Client: My target is a tetrapyrrole biosynthesis glutamyl-tRNA reductase dimerisation domain-containing protein from unclassified Acidobacteriota.

Target sequence: MRASLRVESMGSCRVSGVTAARMLQEGFARVGRAEMVRLRRKLAMLDAQQRAIVEGVVAHVVEALAADAVRLLATQPEQHVVDSVVHVFGLSAGDGER

Starting minibinder: SAEALRKLLRAMKKAMPELDPDSIRAIVKKAIPPLRESSGGGKPSDEQERLVLEVAEEAVIGIFRRMRFFIRRFERLIEEEEEEEEEE

How does this design sit?

Consultant: Every structure and effect here comes from computational prediction rather than measurement. The binder uses three helices. The first lies against target Leu65, Ala69, Leu72 and Val81, and the second covers target Ile53 and Val57. The long third helix runs from target Leu46, past Val31 and Phe28, to Val88 and Phe89. Each candidate is compared with the template, the best design so far.

Client: Binder Ala4 touches target Val81, and Ala15 touches target Leu65. Does Ala4Asp/Ala15Ser gain or lose affinity?

Consultant: Neither; predicted affinity is unchanged. Ser15 adds a hydrogen bond to the backbone of target Ala64, while Asp4 sits near the like-charged target Glu78. The effects may cancel. The template stays.

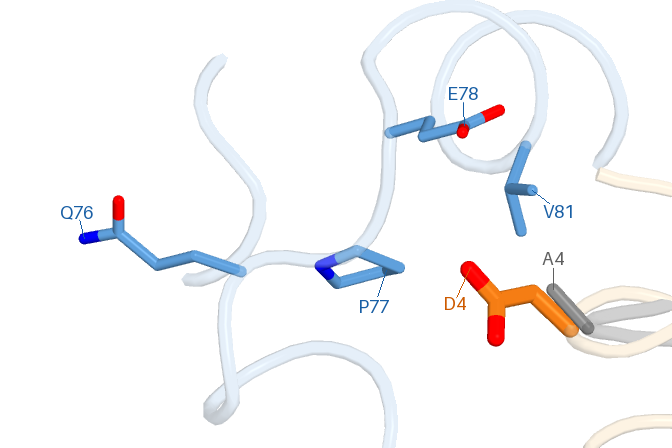
Ala4Asp near target Glu78 and Val81, with the old side chain gray, the new one orange and target residues blue. Each close-up shows one of several predicted models, with close polar atoms joined by dashes; the text goes by what most predictions agree on, which may be fewer bonds.

Client: Val52 meets target Gln50 and Ile53, and Met67 meets target Phe28. What does Val52Ile/Met67Ile do to affinity?

Consultant: It raises predicted affinity, making this the template. Ile52 keeps only Gln50, while Ile67 reaches target Val31 as well as Phe28. Binder Ile63 also gains target Val62. A snugger hydrophobic fit may explain it, though neither mutation is isolated.

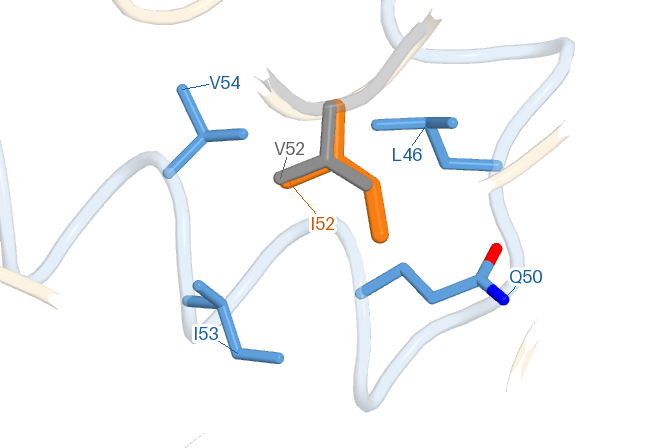
Val52Ile beside target Leu46, Gln50, Ile53 and Val54.

Client: Ala11 touches target Asp68. Glu58 forms salt bridges with target Arg38 and Lys42 and rests on Leu39. Would Ala11Thr/Glu58Asp bind weaker or stronger?

Consultant: Probably neither; the predictions are roughly equal. Thr11 adds target Ala69. Asp58 keeps those partners and adds a backbone hydrogen bond to Arg38, so a shorter acid seems sufficient.

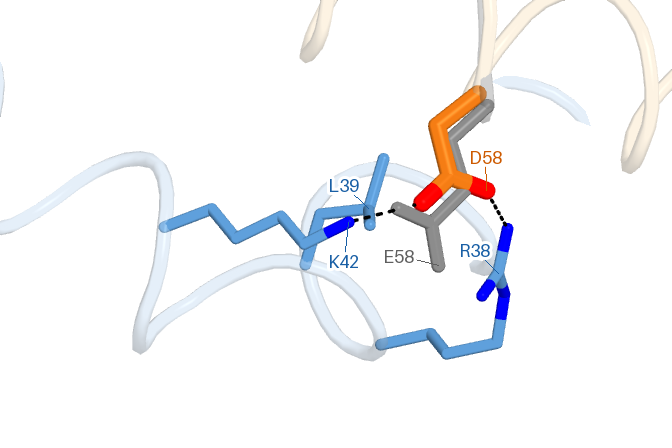
Glu58Asp with target Arg38, Leu39 and Lys42.

Client: Does Glu58Asp/Ile67Leu damage the interface? Glu58 has those same salt bridges, and Ile67 lies against target Phe28 and Val31.

Consultant: Yes, predicted binding suffers. Asp58 again keeps its bridges, while Leu67 trades target Val31 for Leu65. Since Asp58 is tolerated in the previous candidate, Leu67 is the likelier cause, perhaps because its branching fits less well.

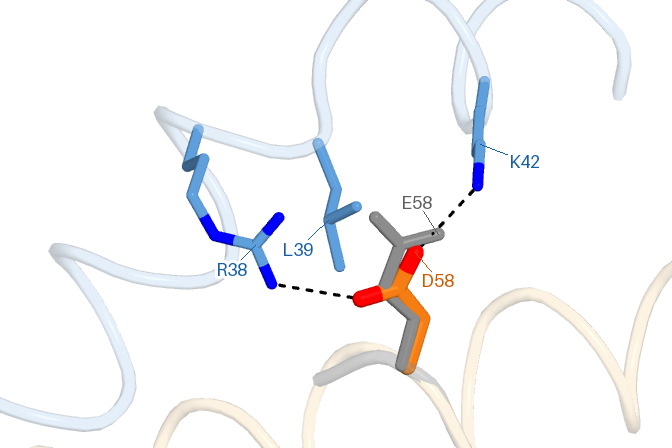
Glu58Asp facing target Arg38, Leu39 and Lys42.

Client: Ser38 has no lasting target contact, and Leu77 touches target Val88. Would you keep Ser38Arg/Leu77Phe or drop it?

Consultant: Keep it as the template; modelled binding improves. Phe77 covers target Ser84 and Val88, and binder Met16 gains target Leu65. Binder Arg38 finds no steady partner, so the broad ring is the more apparent explanation, although the added charge could matter.

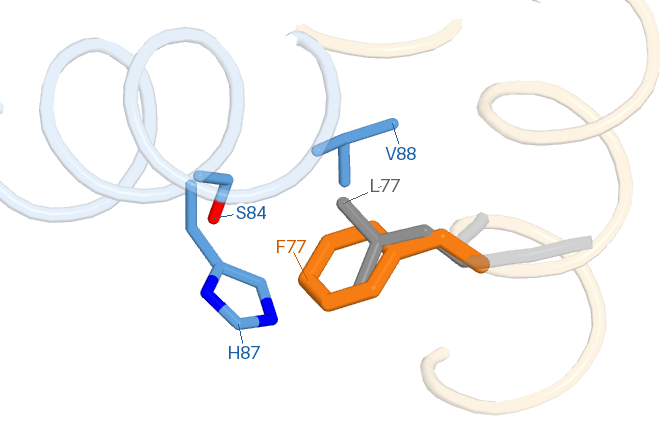
Leu77Phe beside target Ser84, His87 and Val88.

Client: Gly42 grazes target Gln49, and Val60 sits on target Val61. Does Gly42Thr/Val60Phe improve on the template?

Consultant: No, computed binding declines. Thr42 still only grazes Gln49. Phe60 spreads across target Val57, Val58 and Val61, but binder Ile32 loses target Ile53 and binder Ile63 loses Val58. The ring may crowd existing packing, or the loop may need glycine's flexibility.

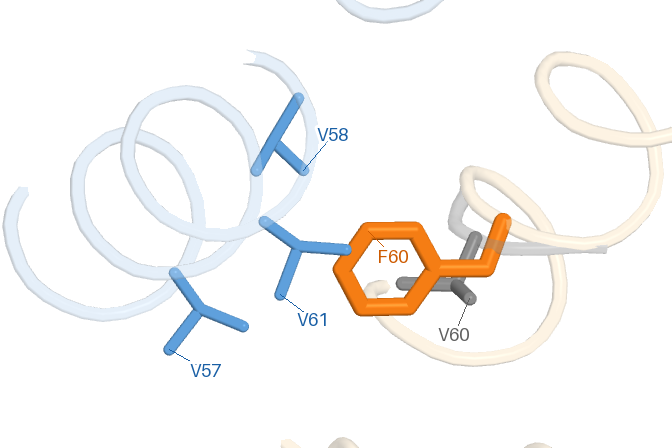
Val60Phe with target Val57, Val58 and Val61.

Client: Ile67 contacts target Phe28 and Val31; Phe74 contacts target Val85, Val88 and Phe89. Does Ile67Lys/Phe74Val gain or lose affinity?

Consultant: It loses a great deal of predicted affinity. Lys67 leaves both partners for target Leu65, and Val74 no longer reaches Val85. Putting charge into one hydrophobic patch while shrinking the cover on another probably accounts for it.

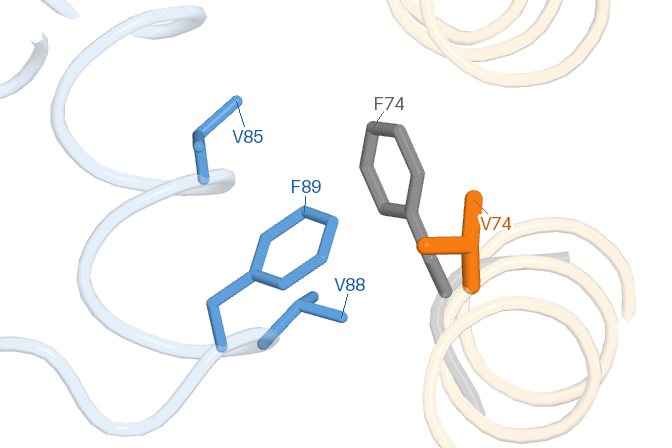
Phe74Val beside target Val85, Val88 and Phe89.

Client: Phe77 covers target Ser84 and Val88, and Glu81 hydrogen-bonds to target His80. What does Phe77Ile/Glu81Asp do to affinity?

Consultant: It lowers it in the prediction. Ile77 only skims the surface, and Asp81 has no stable partner. Both replacements seem short of reach.

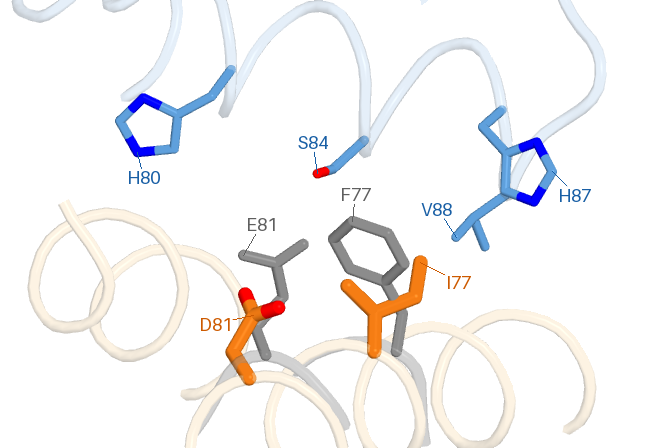
Phe77Ile/Glu81Asp with target His80, Ser84, His87 and Val88.

Client: Ser1 hydrogen-bonds to target Glu78. Arg73 lies on target Val88 and bonds to its backbone. Would Ser1Pro/Arg73Ala bind weaker or stronger?

Consultant: Weaker, the prediction suggests. Both positions lose their hydrogen bonds and keep only glancing contact. A new salt bridge from binder Arg66 to target Glu35 apparently cannot compensate.

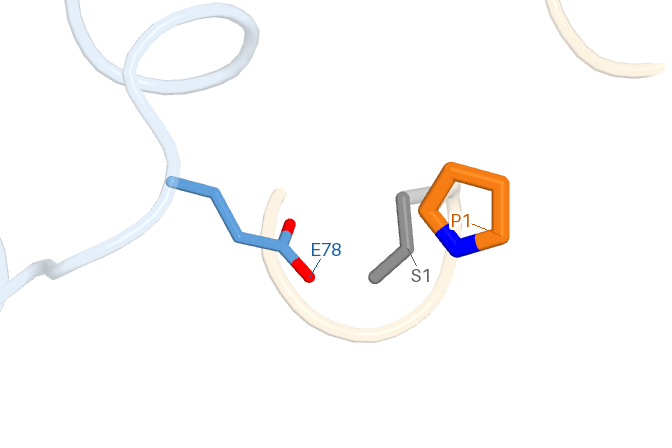
Ser1Pro near target Glu78.

Client: Leu5 touches target Val81, and Leu35 touches target Gly56 and Val57. Does Leu5Glu/Leu35Asp damage the interface?

Consultant: No, binding is expected to hold. Glu5 keeps Val81 and hydrogen-bonds to target Ser84, while Asp35 disengages. A gain may offset a loss, or both may matter little. The template stays.

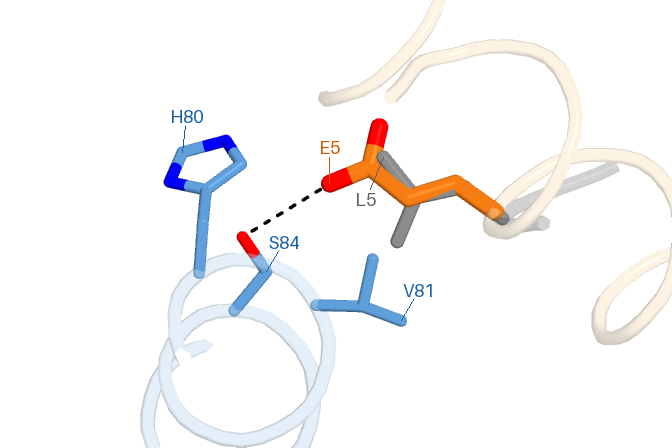
Leu5Glu beside target His80, Val81 and Ser84.

Client: With Leu35 on target Gly56 and Val57, and Phe77 on target Ser84 and Val88, would you keep Leu35Phe/Phe77His?

Consultant: Either way; predicted binding doesn't shift, so the template stands. Phe35 adds target His60. His77 keeps both partners and hydrogen-bonds to Ser84, suggesting that another flat ring can serve there.

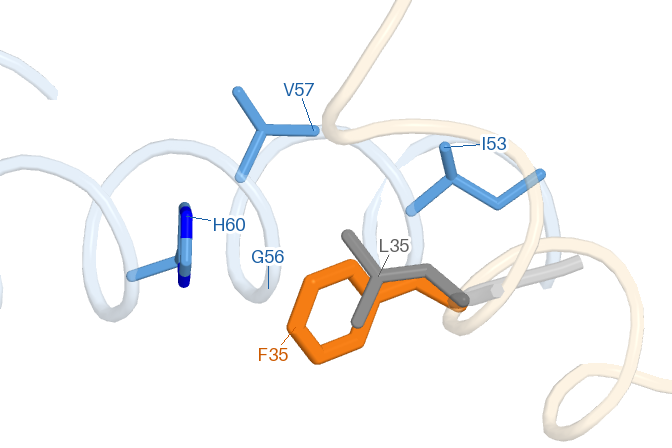
Leu35Phe with target Ile53, Gly56, Val57 and His60.

Client: Leu5 rests on target Val81, and Met16 on target Leu65. Does Leu5Ile/Met16Ile improve binding?

Consultant: No, modelled binding declines. Both isoleucines keep those partners, so the local contacts don't explain it. Some contacts do slip along the binder's third helix, at Arg73, Phe77 and Glu81.

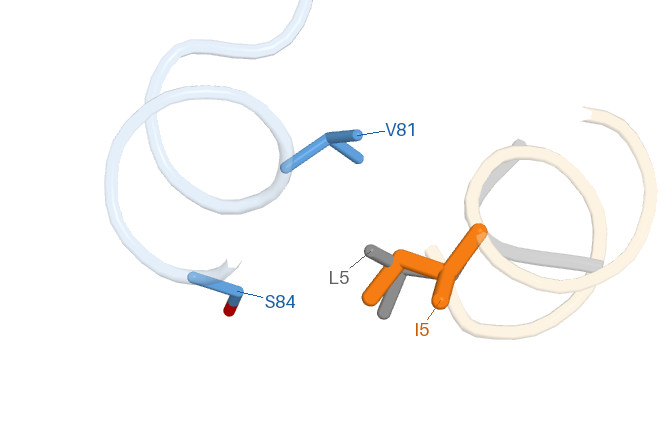
Leu5Ile near target Val81 and Ser84.

Client: Leu5 meets target Val81, while Met12 sits against target Ala69 and Phe89. Does Leu5Val/Met12His gain or lose affinity?

Consultant: Predicted affinity falls sharply. Val5 keeps Val81, but His12 loses both partners and merely brushes target Leu65 and Asp68. A rigid, polar ring probably cannot follow flexible methionine into that hydrophobic spot, though Val5 may contribute.

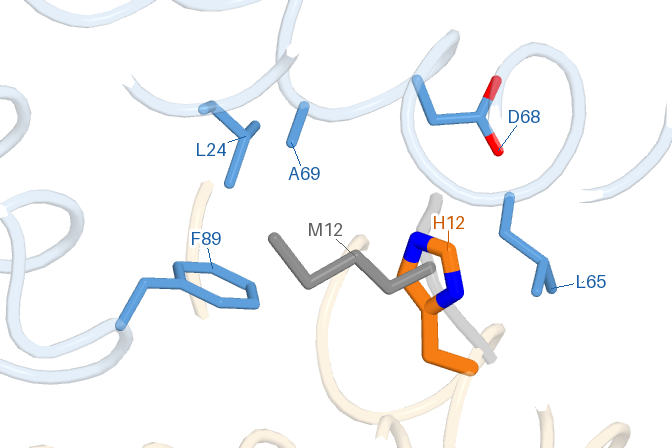
Met12His among target Leu65, Asp68, Ala69 and Phe89.

Client: Phe64 covers target Val61 and Leu65, and Phe77 covers target Ser84 and Val88. What does Phe64Arg/Phe77Glu do to affinity?

Consultant: It greatly lowers computed affinity. Arg64 makes no lasting contact, and Glu77 hardly reaches target His87 and Val88. Charged groups prefer water, so they likely make poor substitutes for rings on these largely nonpolar surfaces.

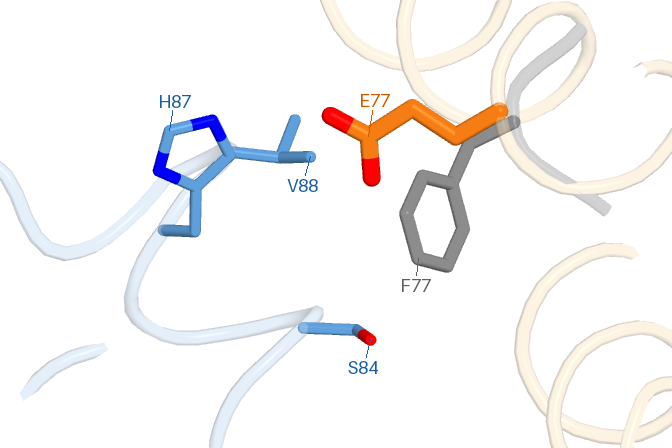
Phe77Glu beside target Ser84, His87 and Val88.

Client: Val28 brushes target Val57, and Ser39 hydrogen-bonds to target Gln49. Would Val28Phe/Ser39Asp bind weaker or stronger?

Consultant: Most likely weaker, by the prediction. Phe28 settles onto Val57, but Asp39 loses Gln49, and binder Ile32 and Leu35 lose their packing. Either mutation might unseat the second helix.

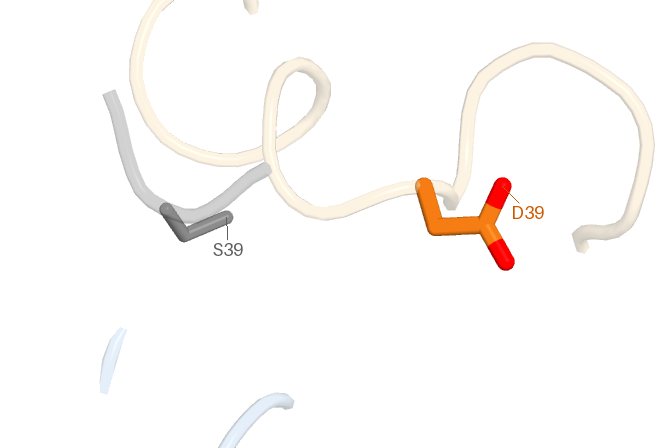
Ser39Asp, with the old binder laid onto the new pose and no target residue close enough to draw.

Client: Met12 contacts target Ala69 and Phe89, and Ile32 contacts target Ile53. Does Met12Arg/Ile32Glu damage the interface?

Consultant: Yes, predicted binding suffers badly. Arg12 shifts to target Leu65, bonding to its backbone, and Glu32 scarcely meets Ile53. Neighbouring first-helix contacts also disappear. The new hydrogen bond seems poor compensation for the lost hydrophobic packing.

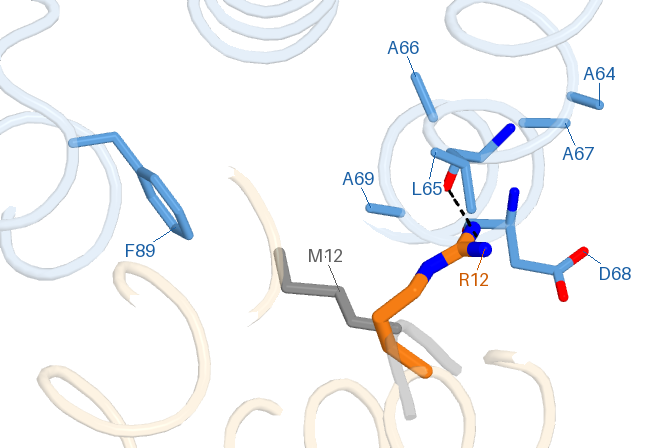
Met12Arg among target Leu65, Asp68, Ala69 and Phe89.

Client: Ala11 touches target Asp68, and Ala56 skims target Val54 and Val57. Would you keep Ala11Ile/Ala56Thr or drop it?

Consultant: Either way; modelled binding is level, and the template stays. Ile11 adds target Leu72 and Thr56 settles on Val57, while binder Leu8 loses target Leu73. Both sites appear to accept extra bulk without a net benefit.

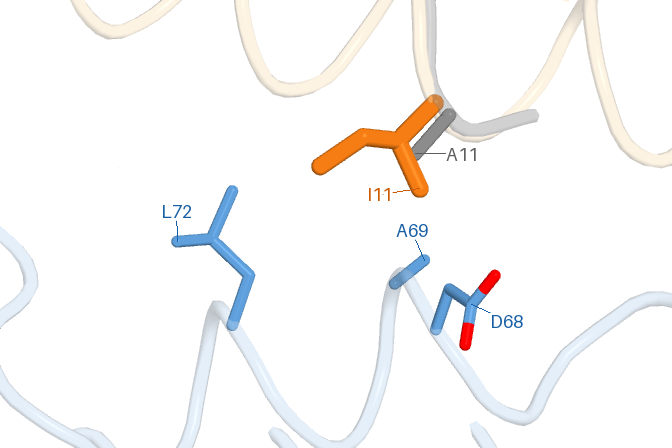
Ala11Ile with target Asp68, Ala69 and Leu72.

Client: Leu51 lies on target Met45 and Leu46, and Phe74 on target Val85, Val88 and Phe89. Does Leu51Asn/Phe74Met improve binding?

Consultant: No, predicted binding declines. Met74 retains its partners, while polar Asn51 only grazes Leu46. That points toward lost hydrophobic cover at position 51, though methionine may also fit less well than the ring.

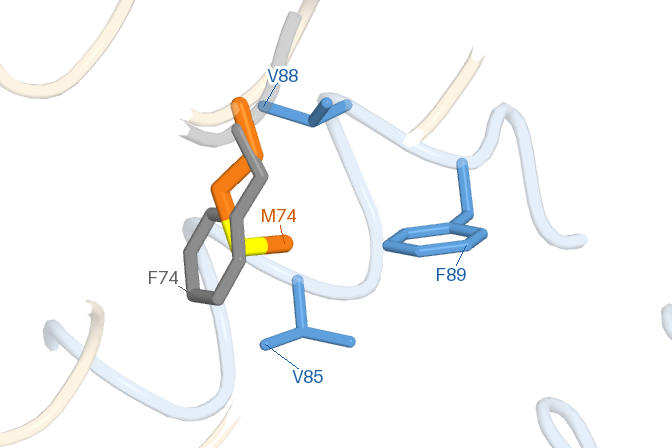
Phe74Met beside target Val85, Val88 and Phe89.

Client: Leu5 touches target Val81, and Val55 touches target Leu43. Does Leu5Glu/Val55Ile gain or lose affinity?

Consultant: It gains predicted affinity and becomes the template. Glu5 again keeps Val81 and bonds to target Ser84, while Ile55 reaches target Lys42, Leu43 and Leu46. The extra carbon plausibly fills spare room. Glu5 may help too, since Leu35Asp could mask its benefit in the earlier pairing.

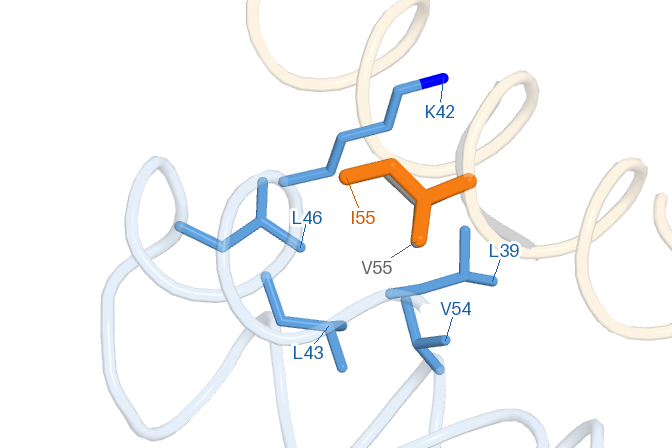
Val55Ile among target Leu39, Lys42, Leu43, Leu46 and Val54.

Client: Which design is best overall?

Consultant: This template, carrying Leu5Glu/Ser38Arg/Val52Ile/Val55Ile/Met67Ile/Leu77Phe. Its predicted binding is far better than the starting design's, and its interface is modelled with confidence.

Final sequence: SAEAERKLLRAMKKAMPELDPDSIRAIVKKAIPPLRERSGGGKPSDEQERLILEIAEEAVIGIFRRIRFFIRRFERFIEEEEEEEEEE

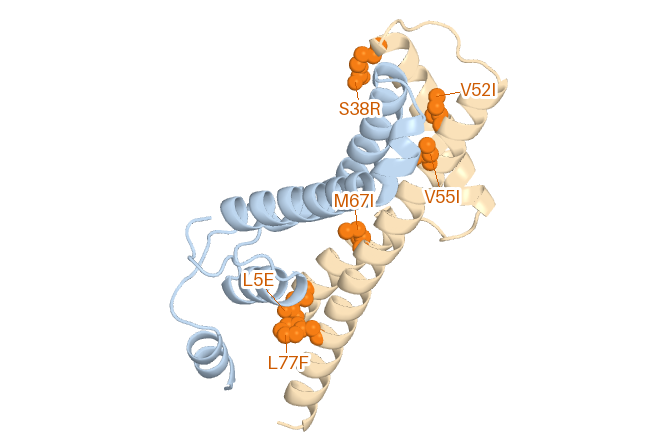
The final complex, with the target pale blue, the binder pale orange and side chains that differ from the start as orange spheres.

Client: What does this target want from a binder?

Consultant: The predictions favor closely fitted hydrophobic side chains along its helices, although paired mutations leave individual credit uncertain. On the binder's third helix, that means Leu51, Ile52 and Ile55 around target Leu46, compact Val60 on target Val61, and Ile63 and Ile67 against target Val31. Rings suit position 64 on target Val61 and Leu65, position 74 on target Val85 and Phe89, and position 77 on target Ser84 and Val88. Elsewhere, they favor flexible Met12 against target Ala69 and Phe89, and Ile32 on target Ile53.

Around that core, they favor polar partners: an acid at binder 58 for target Arg38 and Lys42, and hydrogen bonds from binder Ser1, Glu5, Ser39 and Arg73 to target Glu78, Ser84, Gln49 and Val88, respectively. They argue against charge at binder 12, 32, 64, 67 and 77, smaller side chains at 73 and 74, and bulky rings at 28 and 60, where new contacts come with losses nearby.